The target is methylated-DNA--[protein]-cysteine S-methyltransferase.

Target sequence: MPTRTQISKSGLTQFQIAVLQKLQSVPRGRVTTYQYLARAIGRPRAVRAVGNALNANPWIISVPCHRVVRNNGEIGGYARGAKRKALVLKNEGIMTRQGKIVDFEKKLYRFG

Starting minibinder sequence: QSPEEAQESRDILELLSLSREFRETVARRGYLSREERRLVRDIMRVITRFYYFLQFSDGSFPFEEAMREIRRAIRRLR

The predicted pose of the binder on its target:
């Protein structure tokens, strides 16, 4: 897991750091949305900026950007690899059908 | 879906499983020698490249080599 010091040295903005740190709390087997993540860091209207922060993530193993999906359960928004994202989610016990999370409300993590 | 895409999907799933097994194997160790820490660092580099491939790459990934390296490392650290 990246330490606070390692995150600070990354060249990321404070906003981007907050997004990535908060995302570390989403457990394997669950997903969240861009909107819930934006709300969780106190910036409910910054949904696009949350997406940008996920794309800038340098800790792609330990910060689980693949667990962030759209409000309707669509797994899109990954640069290119919606199929690959679906495989990663399946490996965590999260099934998808036609690009959407199966049993989305059961899988949704709302932060606290 | 082409046979090549189906094989890639199988390789992705297996490498995800091996990556998790490797990290669990390391976590069970209380102590790692200098050589073992070097091995862990090298394998984490392979895993990092794999995750980068998953998210960003249009190209191919050396699945057989990566899986072989990770399996060998698991055996040495188990």
């Amino acid at each position: 897991m990246p330490t606070r010091t390692q995150i600070s040295k990354s060249g990321l903005t404070q906003f981007q750091i907050a997004v990535l740190q908060k995302l570390q709390s989403v457990p394997r087997g669950r997903v969240t949305t861009y909107q819930y993540l934006a709300r969780a860091i106190g910036r409910p209207r910054a949904v696009r900026a949350v997406g940008n922060a996920l794309n800038a993530n340098p800790w792609i193993i330990s910060v689980p950007c693949h667990r962030v999906v759209r409000n309707n359960g669509e797994i899109g928004g990954y640069a290119r690899g919606a199929k690959r994202k679906a495989l990663v989610l399946k490996n965590e016990g999260i099934m998808t059908r036609q690009g959407k999370i199966v049993d989305f409300e059961k899988k949704l993590y709302r932060f606290g | 879906q082409s046979p090549e895409e189906a094989q890639e999907s199988r390789d992705i799933l297996e490498l995800l499983s091996l990556s998790r097994e490797f990290r669990e194997t390391v976590a069970r160790r209380g102590y790692l020698s200098r050589e073992e820490r070097r091995l862990v660092r090298d394998i984490m580099r392979v895993i990092t490249r794999f995750y980068y491939f998953l998210q960003f790459s249009d190209g191919s990934f050396p699945f057989e080599e990566a899986m072989r390296e990770i399996r060998r490392a698991i055996r040495r650290l188990r």

Every structure and binding outcome here comes from computation, and none has been measured.

Consider D58E, in a binder loop where Asp58 only grazes the target's Arg80. Does it raise, lower or preserve binding?

Prediction: It preserves it. Glu58 makes the same faint contact, so a longer acidic side chain seems to add nothing. The starting design remains the incumbent, the best design so far and the basis for the next variant.

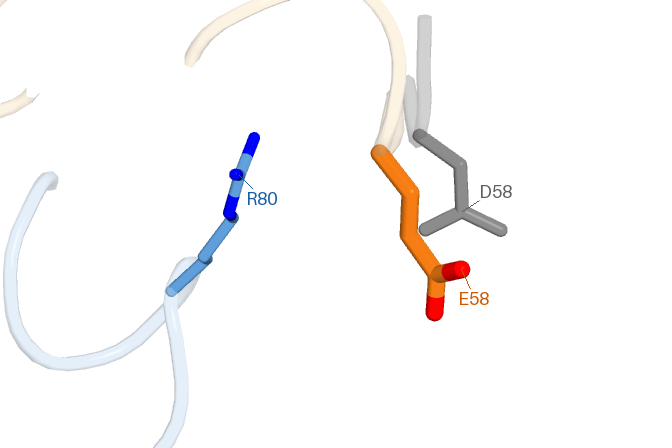
D58E beside target Arg80, with the old side chain in gray, the new one in orange and target residues in blue. Here and below, any dashes link polar atoms that lie close in one sampled model; the text goes by what most predictions agree on, which may be fewer bonds.

Suppose Q55F is introduced in the binder's second helix, where Gln55 rests against the target's Ile60 and Tyr78. What happens to binding?

Prediction: Binding increases. Phe55 lies against target His66 and Val88 instead, and binder Asp58 gains a backbone hydrogen bond to target Arg80. An aromatic ring probably suits this partly nonpolar patch better than a polar amide does. Q55F is carried forward.

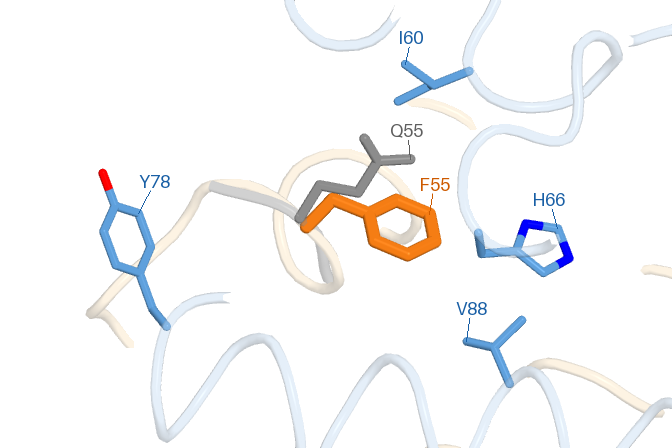
Q55F among target Ile60, His66, Tyr78 and Val88.

Leu13, in the binder's first helix, contacts the target's Leu87. Does L13M make the binder bind better?

Prediction: Yes, binding goes up. Met13 keeps the contact with Leu87 and also reaches target Lys90 and Asn91, plausibly because its unbranched chain can extend along the target helix. Binder Ser17 gains a hydrogen bond to Asn91, and binder Leu54 a backbone hydrogen bond to target Arg84. This variant becomes the incumbent.

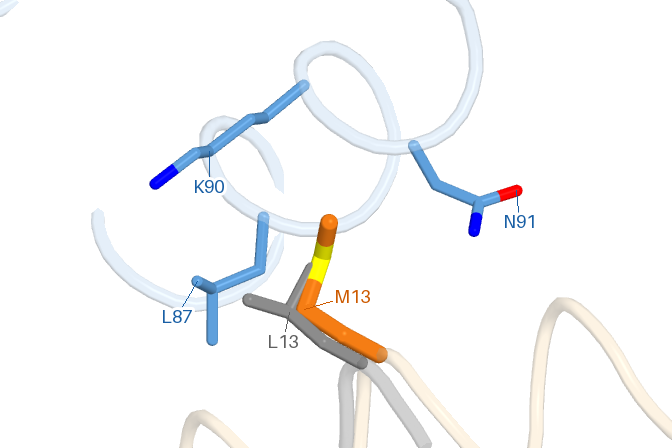
L13M with target Leu87, Lys90 and Asn91.

Binder Ile47 sits against target Ile61, while binder Asp58 now forms a salt bridge with target Arg80. Does the I47D/D58W variant retain less affinity than the incumbent?

Prediction: Yes, it retains far less, and the binder cannot be placed reliably on the target. A charge beside nonpolar Ile61 could be costly, as could trading a salt bridge for a bulky ring, but the effects cannot be separated. Neither substitution is kept.

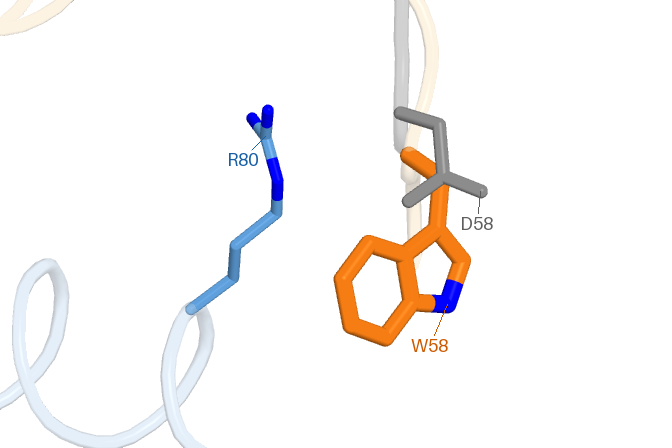
D58W beside target Arg80.

Consider Q1P/F55D. In the incumbent's model, Gln1 at the binder's tip brushes target Lys83, and binder Phe55 makes only light contact with target Ile60. Does the pair raise, lower or preserve binding?

Prediction: It lowers it sharply, leaving no trustworthy bound arrangement. A carboxylate near nonpolar surface is the likelier cause, since it is costly to strip of water, though the proline is not tested alone. The incumbent stands.

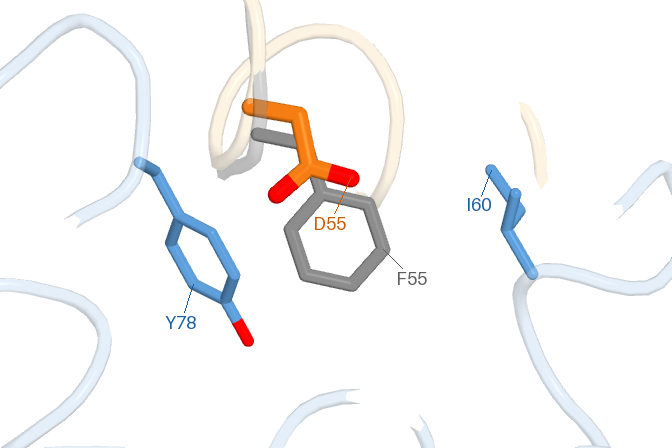
F55D laid onto the earlier design's pose, with target Ile60 and Tyr78.

Arg20, in the binder's first helix, leans on the target's Arg28, bringing positive charges close together. What happens to binding if R20Y is introduced?

Prediction: Binding stays put. Tyr20 also lies against Arg28. Removing the like charge brings no clear gain, perhaps because water already screens the repulsion. The binder keeps Arg20.

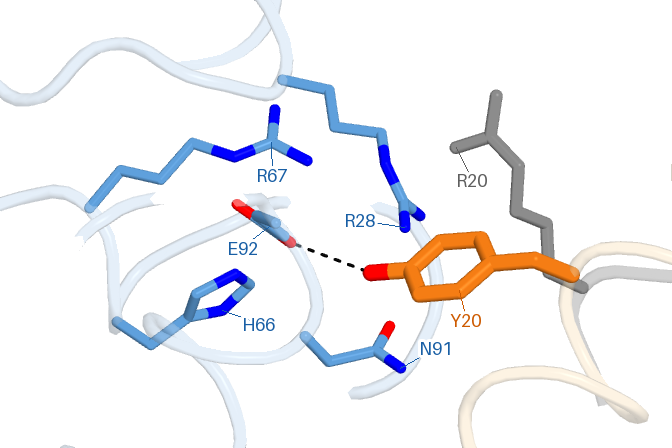
R20Y with target Arg28, His66, Arg67, Asn91 and Glu92.

In the binder's second helix, Tyr51 covers target Ile60 and Ile61, and Leu54 makes a backbone hydrogen bond to target Arg84. Does Y51S/L54F improve binding?

Prediction: No, the variant binds much worse, and its position on the target is uncertain. Serine is probably too small to cover the isoleucines, and phenylalanine may crowd its surroundings. Either could be responsible, and both are dropped.

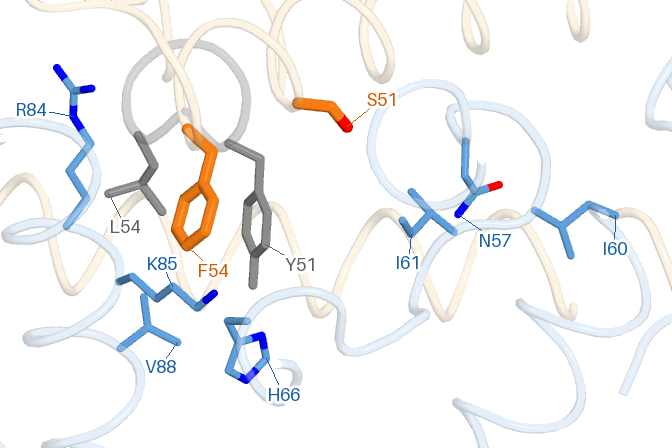
Y51S/L54F with nearby target residues, including Ile60, Ile61, Arg84 and Val88.

Ile12, in the binder's first helix, nestles against target Leu87. Does the I12L variant retain less affinity than the incumbent?

Prediction: Yes, far less, and no dependable complex emerges. Leucine has the same size as isoleucine but branches farther from the backbone, so exact shape may matter here. The contacts alone do not explain so large a loss. Ile12 stays.

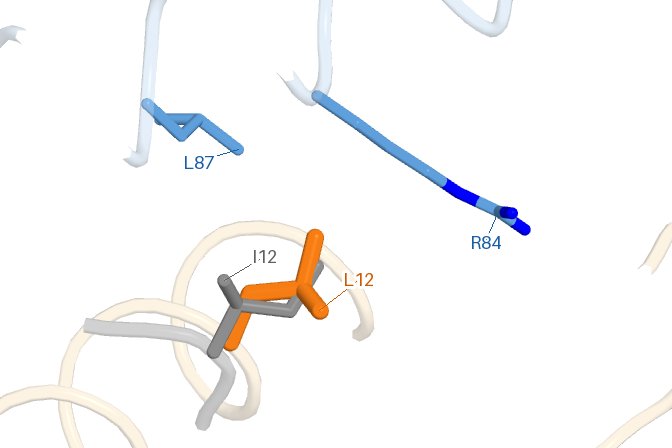
I12L with target Arg84 and Leu87.

Consider Y51I on its own, replacing the binder ring that lies over target Ile60 and Ile61. Does it raise, lower or preserve binding?

Prediction: It lowers it greatly, with no convincing placement of the binder. Isoleucine is nonpolar, so greasiness alone appears insufficient. Together with the earlier serine variant, this suggests that the site needs the reach or broad face of Tyr51, which is retained.

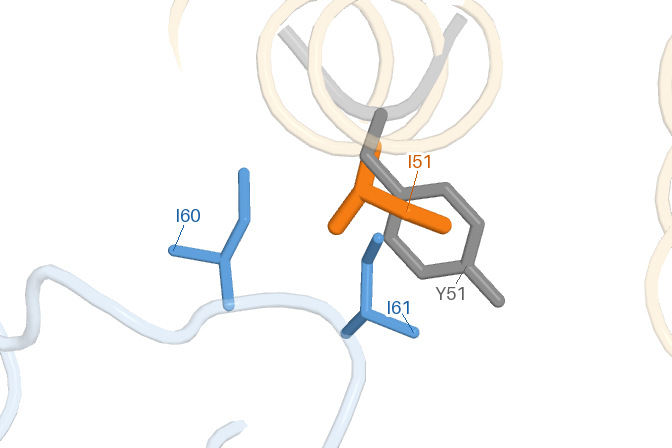
Y51I beside target Ile60 and Ile61.

Suppose L16F goes into the binder's first helix, where Leu16 meets target Val88 and Asn91. What happens to binding?

Prediction: Binding decreases steeply. Phe16 touches the same residues, but contacts shift around it. Among the changes, binder Ser17 loses its hydrogen bond to target Asn91 as binder Arg20 gains one, and target Arg84 trades a backbone hydrogen bond with binder Leu54 for a salt bridge with binder Glu8. The larger ring may push the helices out of their better fit. Leu16 stays.

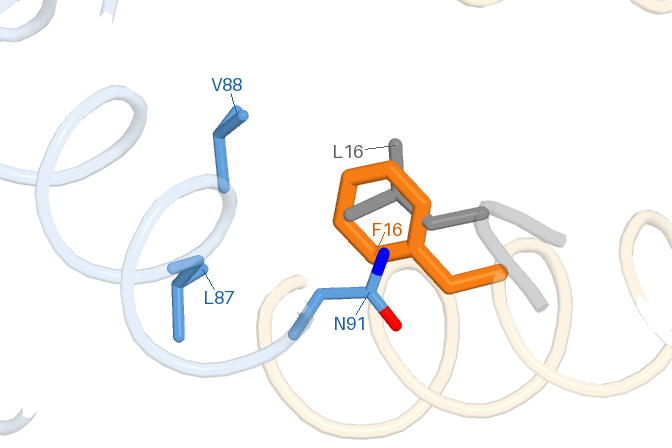
L16F with target Leu87, Val88 and Asn91.

Ser9, early in the binder's first helix, touches target Leu87. Does S9D strengthen binding?

Prediction: No, binding stays about the same. Asp9 keeps that contact and adds a salt bridge to target Lys83. Surface salt bridges often repay little more than the cost of displacing water, which may be the case here. The incumbent is unchanged.

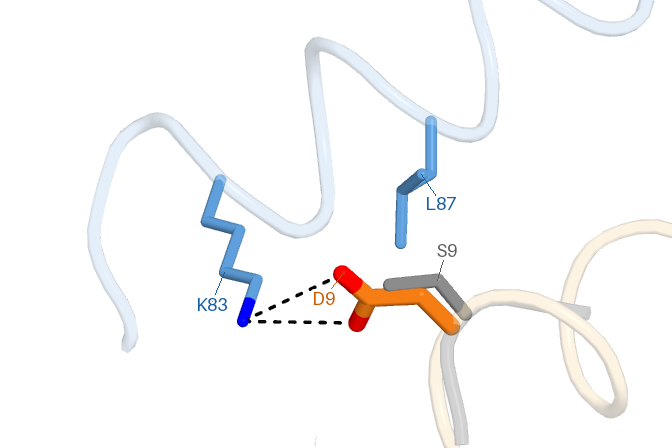
S9D with target Lys83 and Leu87.

Arg23, in the binder's first helix, just reaches target Ile61, and binder Asp58 pairs with the charge of target Arg80. Does the R23M/D58S variant retain less affinity than the incumbent?

Prediction: No, it holds more. Met23 settles against Ile61, while Ser58 contacts Arg80 without a salt bridge. A nonpolar partner for Ile61 is a plausible source of the gain, although this variant alone cannot assign the credit. Both substitutions are carried forward.

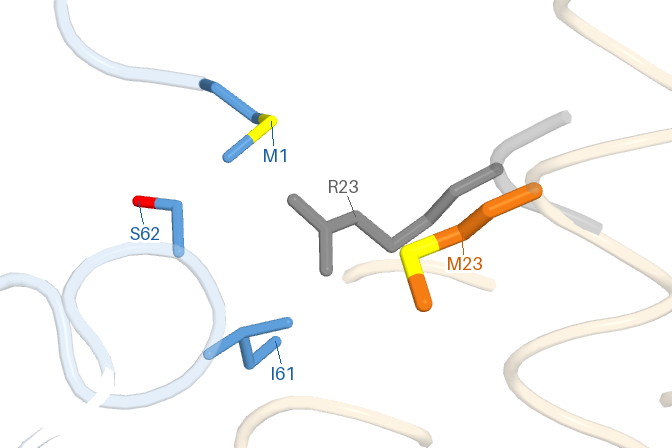
R23M with target Met1, Ile61 and Ser62.

Consider I47Y, in the binder's second helix, where Ile47 now only skims target Ile61. Does it raise, lower or preserve binding?

Prediction: It lowers it by a wide margin. Tyr47 presses on Ile61, but binder Met23 loses its contact there. The hydrogen bonds from binder Ser17 and Leu54 also disappear, and new salt bridges from binder Glu5 and Glu8 to target Lys83 and Arg84 do not compensate. The ring may crowd out Met23 and shift the binder. Ile47 is kept.

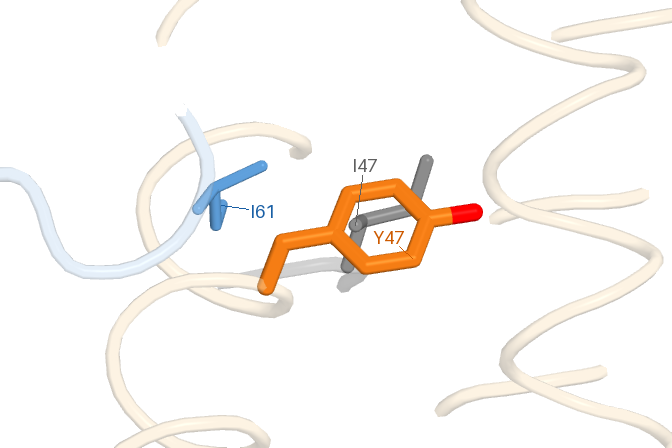
I47Y beside target Ile61.

Binder Ser58 lies against target Arg80. What happens to binding when S58A is introduced?

Prediction: Binding holds roughly steady. Ala58 has only a glancing contact with Arg80, which suggests that neither the hydroxyl nor the closer contact contributes much. The incumbent keeps Ser58.

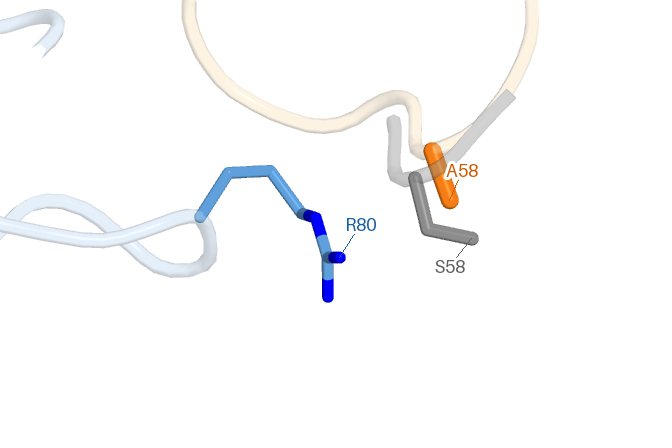
S58A beside target Arg80.

Phe56, in the loop after the binder's second helix, makes marginal contact with target Arg80. Does F56G make the binder bind better?

Prediction: Yes, binding goes up. Gly56 itself hardly reaches target Arg84, but binder Glu8 gains a salt bridge to that residue, and binder Leu54 and Phe55 gain contacts with target Val88 and His66, respectively. Backbone hydrogen bonds from binder Leu54 and Ser57 to Arg84 are lost. Glycine's flexibility may let the end of the helix seat more snugly. This variant becomes the incumbent.

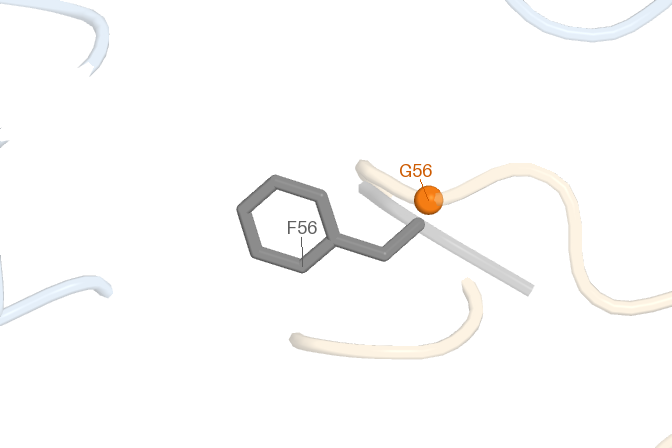
F56G, with no target residue close enough to be drawn.

Binder Met23 rests on target Ile61. Does the M23R variant, which restores the starting residue, retain less affinity than the incumbent?

Prediction: Yes, it retains less. Arg23 makes only slight contact with Ile61. Because position 23 changes alone, this supports the inference that methionine's nonpolar packing helped in the earlier R23M/D58S pair. Met23 stays.

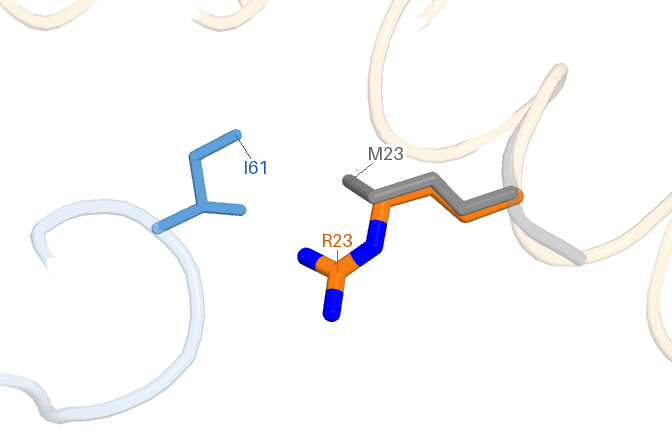
M23R beside target Ile61.

Consider S58E, where binder Ser58 now makes a backbone hydrogen bond to target Arg84. Does it raise, lower or preserve binding?

Prediction: It preserves it. Glu58 merely brushes target Arg80. As with D58E and S58A, the side chain at this loop position seems to matter little, and the incumbent stands.

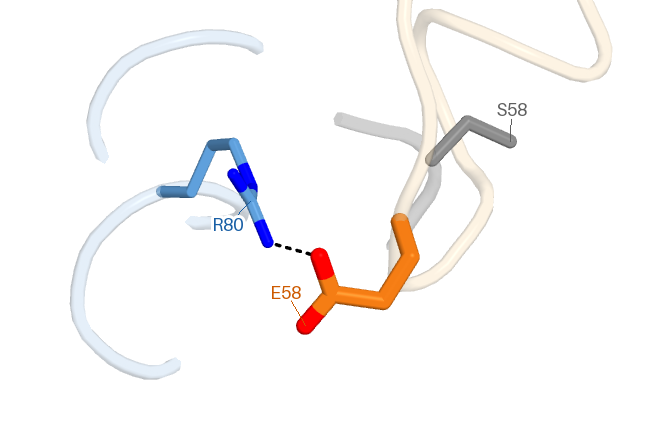
S58E beside target Arg80.

The best design overall carries L13M/R23M/Q55F/F56G/D58S. It is predicted to bind far better than the starting design, and its interface is modelled with confidence.

Final sequence: QSPEEAQESRDIMELLSLSREFMETVARRGYLSREERRLVRDIMRVITRFYYFLFGSSGSFPFEEAMREIRRAIRRLR

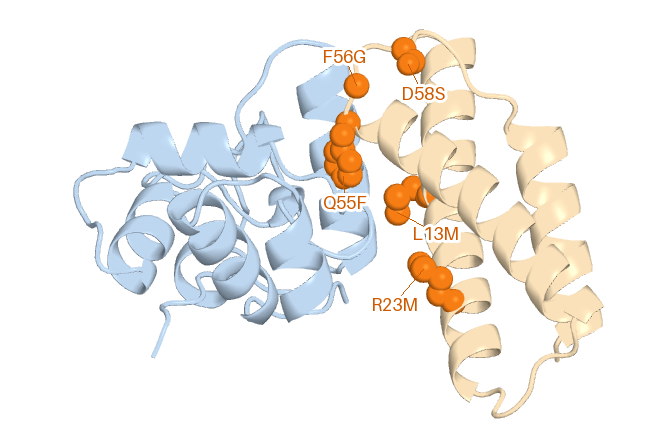
The whole final complex, with the target in pale blue, the binder in pale orange and the side chains that differ from the start as orange spheres.

The predictions favor a binder that fits closely over two largely nonpolar areas of this target. One is the helical surface around target Leu87, Val88 and Asn91. Here the binder's first helix does best with the branching of isoleucine at position 12, a long, flexible methionine at 13 and a moderately sized leucine at 16, while Ser17 hydrogen bonds to target Asn91. From the binder's second helix, Leu54 meets target Val88, and an aromatic Phe55 spans target His66 and Val88.

The other area is the target loop bearing Ile60 and Ile61. It appears to want a broad ring at binder position 51, nonpolar methionine over charged arginine at 23, and a compact isoleucine at 47 that leaves room for that methionine.

At the edge, the models favor glycine over phenylalanine at binder position 56, probably for its backbone freedom, while position 58 accepts small or acidic residues. Binder Glu5 and Glu8 pair with target Lys83 and Arg84, and Arg84 also makes backbone hydrogen bonds with binder Phe53 and Ser58. Further charge tuning, whether adding a salt bridge at binder position 9 or removing a like charge at 20, brings no predicted gain.

The predictions argue against larger rings at binder positions 16 and 47, a smaller side chain at 51, and even the modest change to leucine at 12. Acidic residues at 47 and 55 also look risky, although each is tested only alongside another substitution.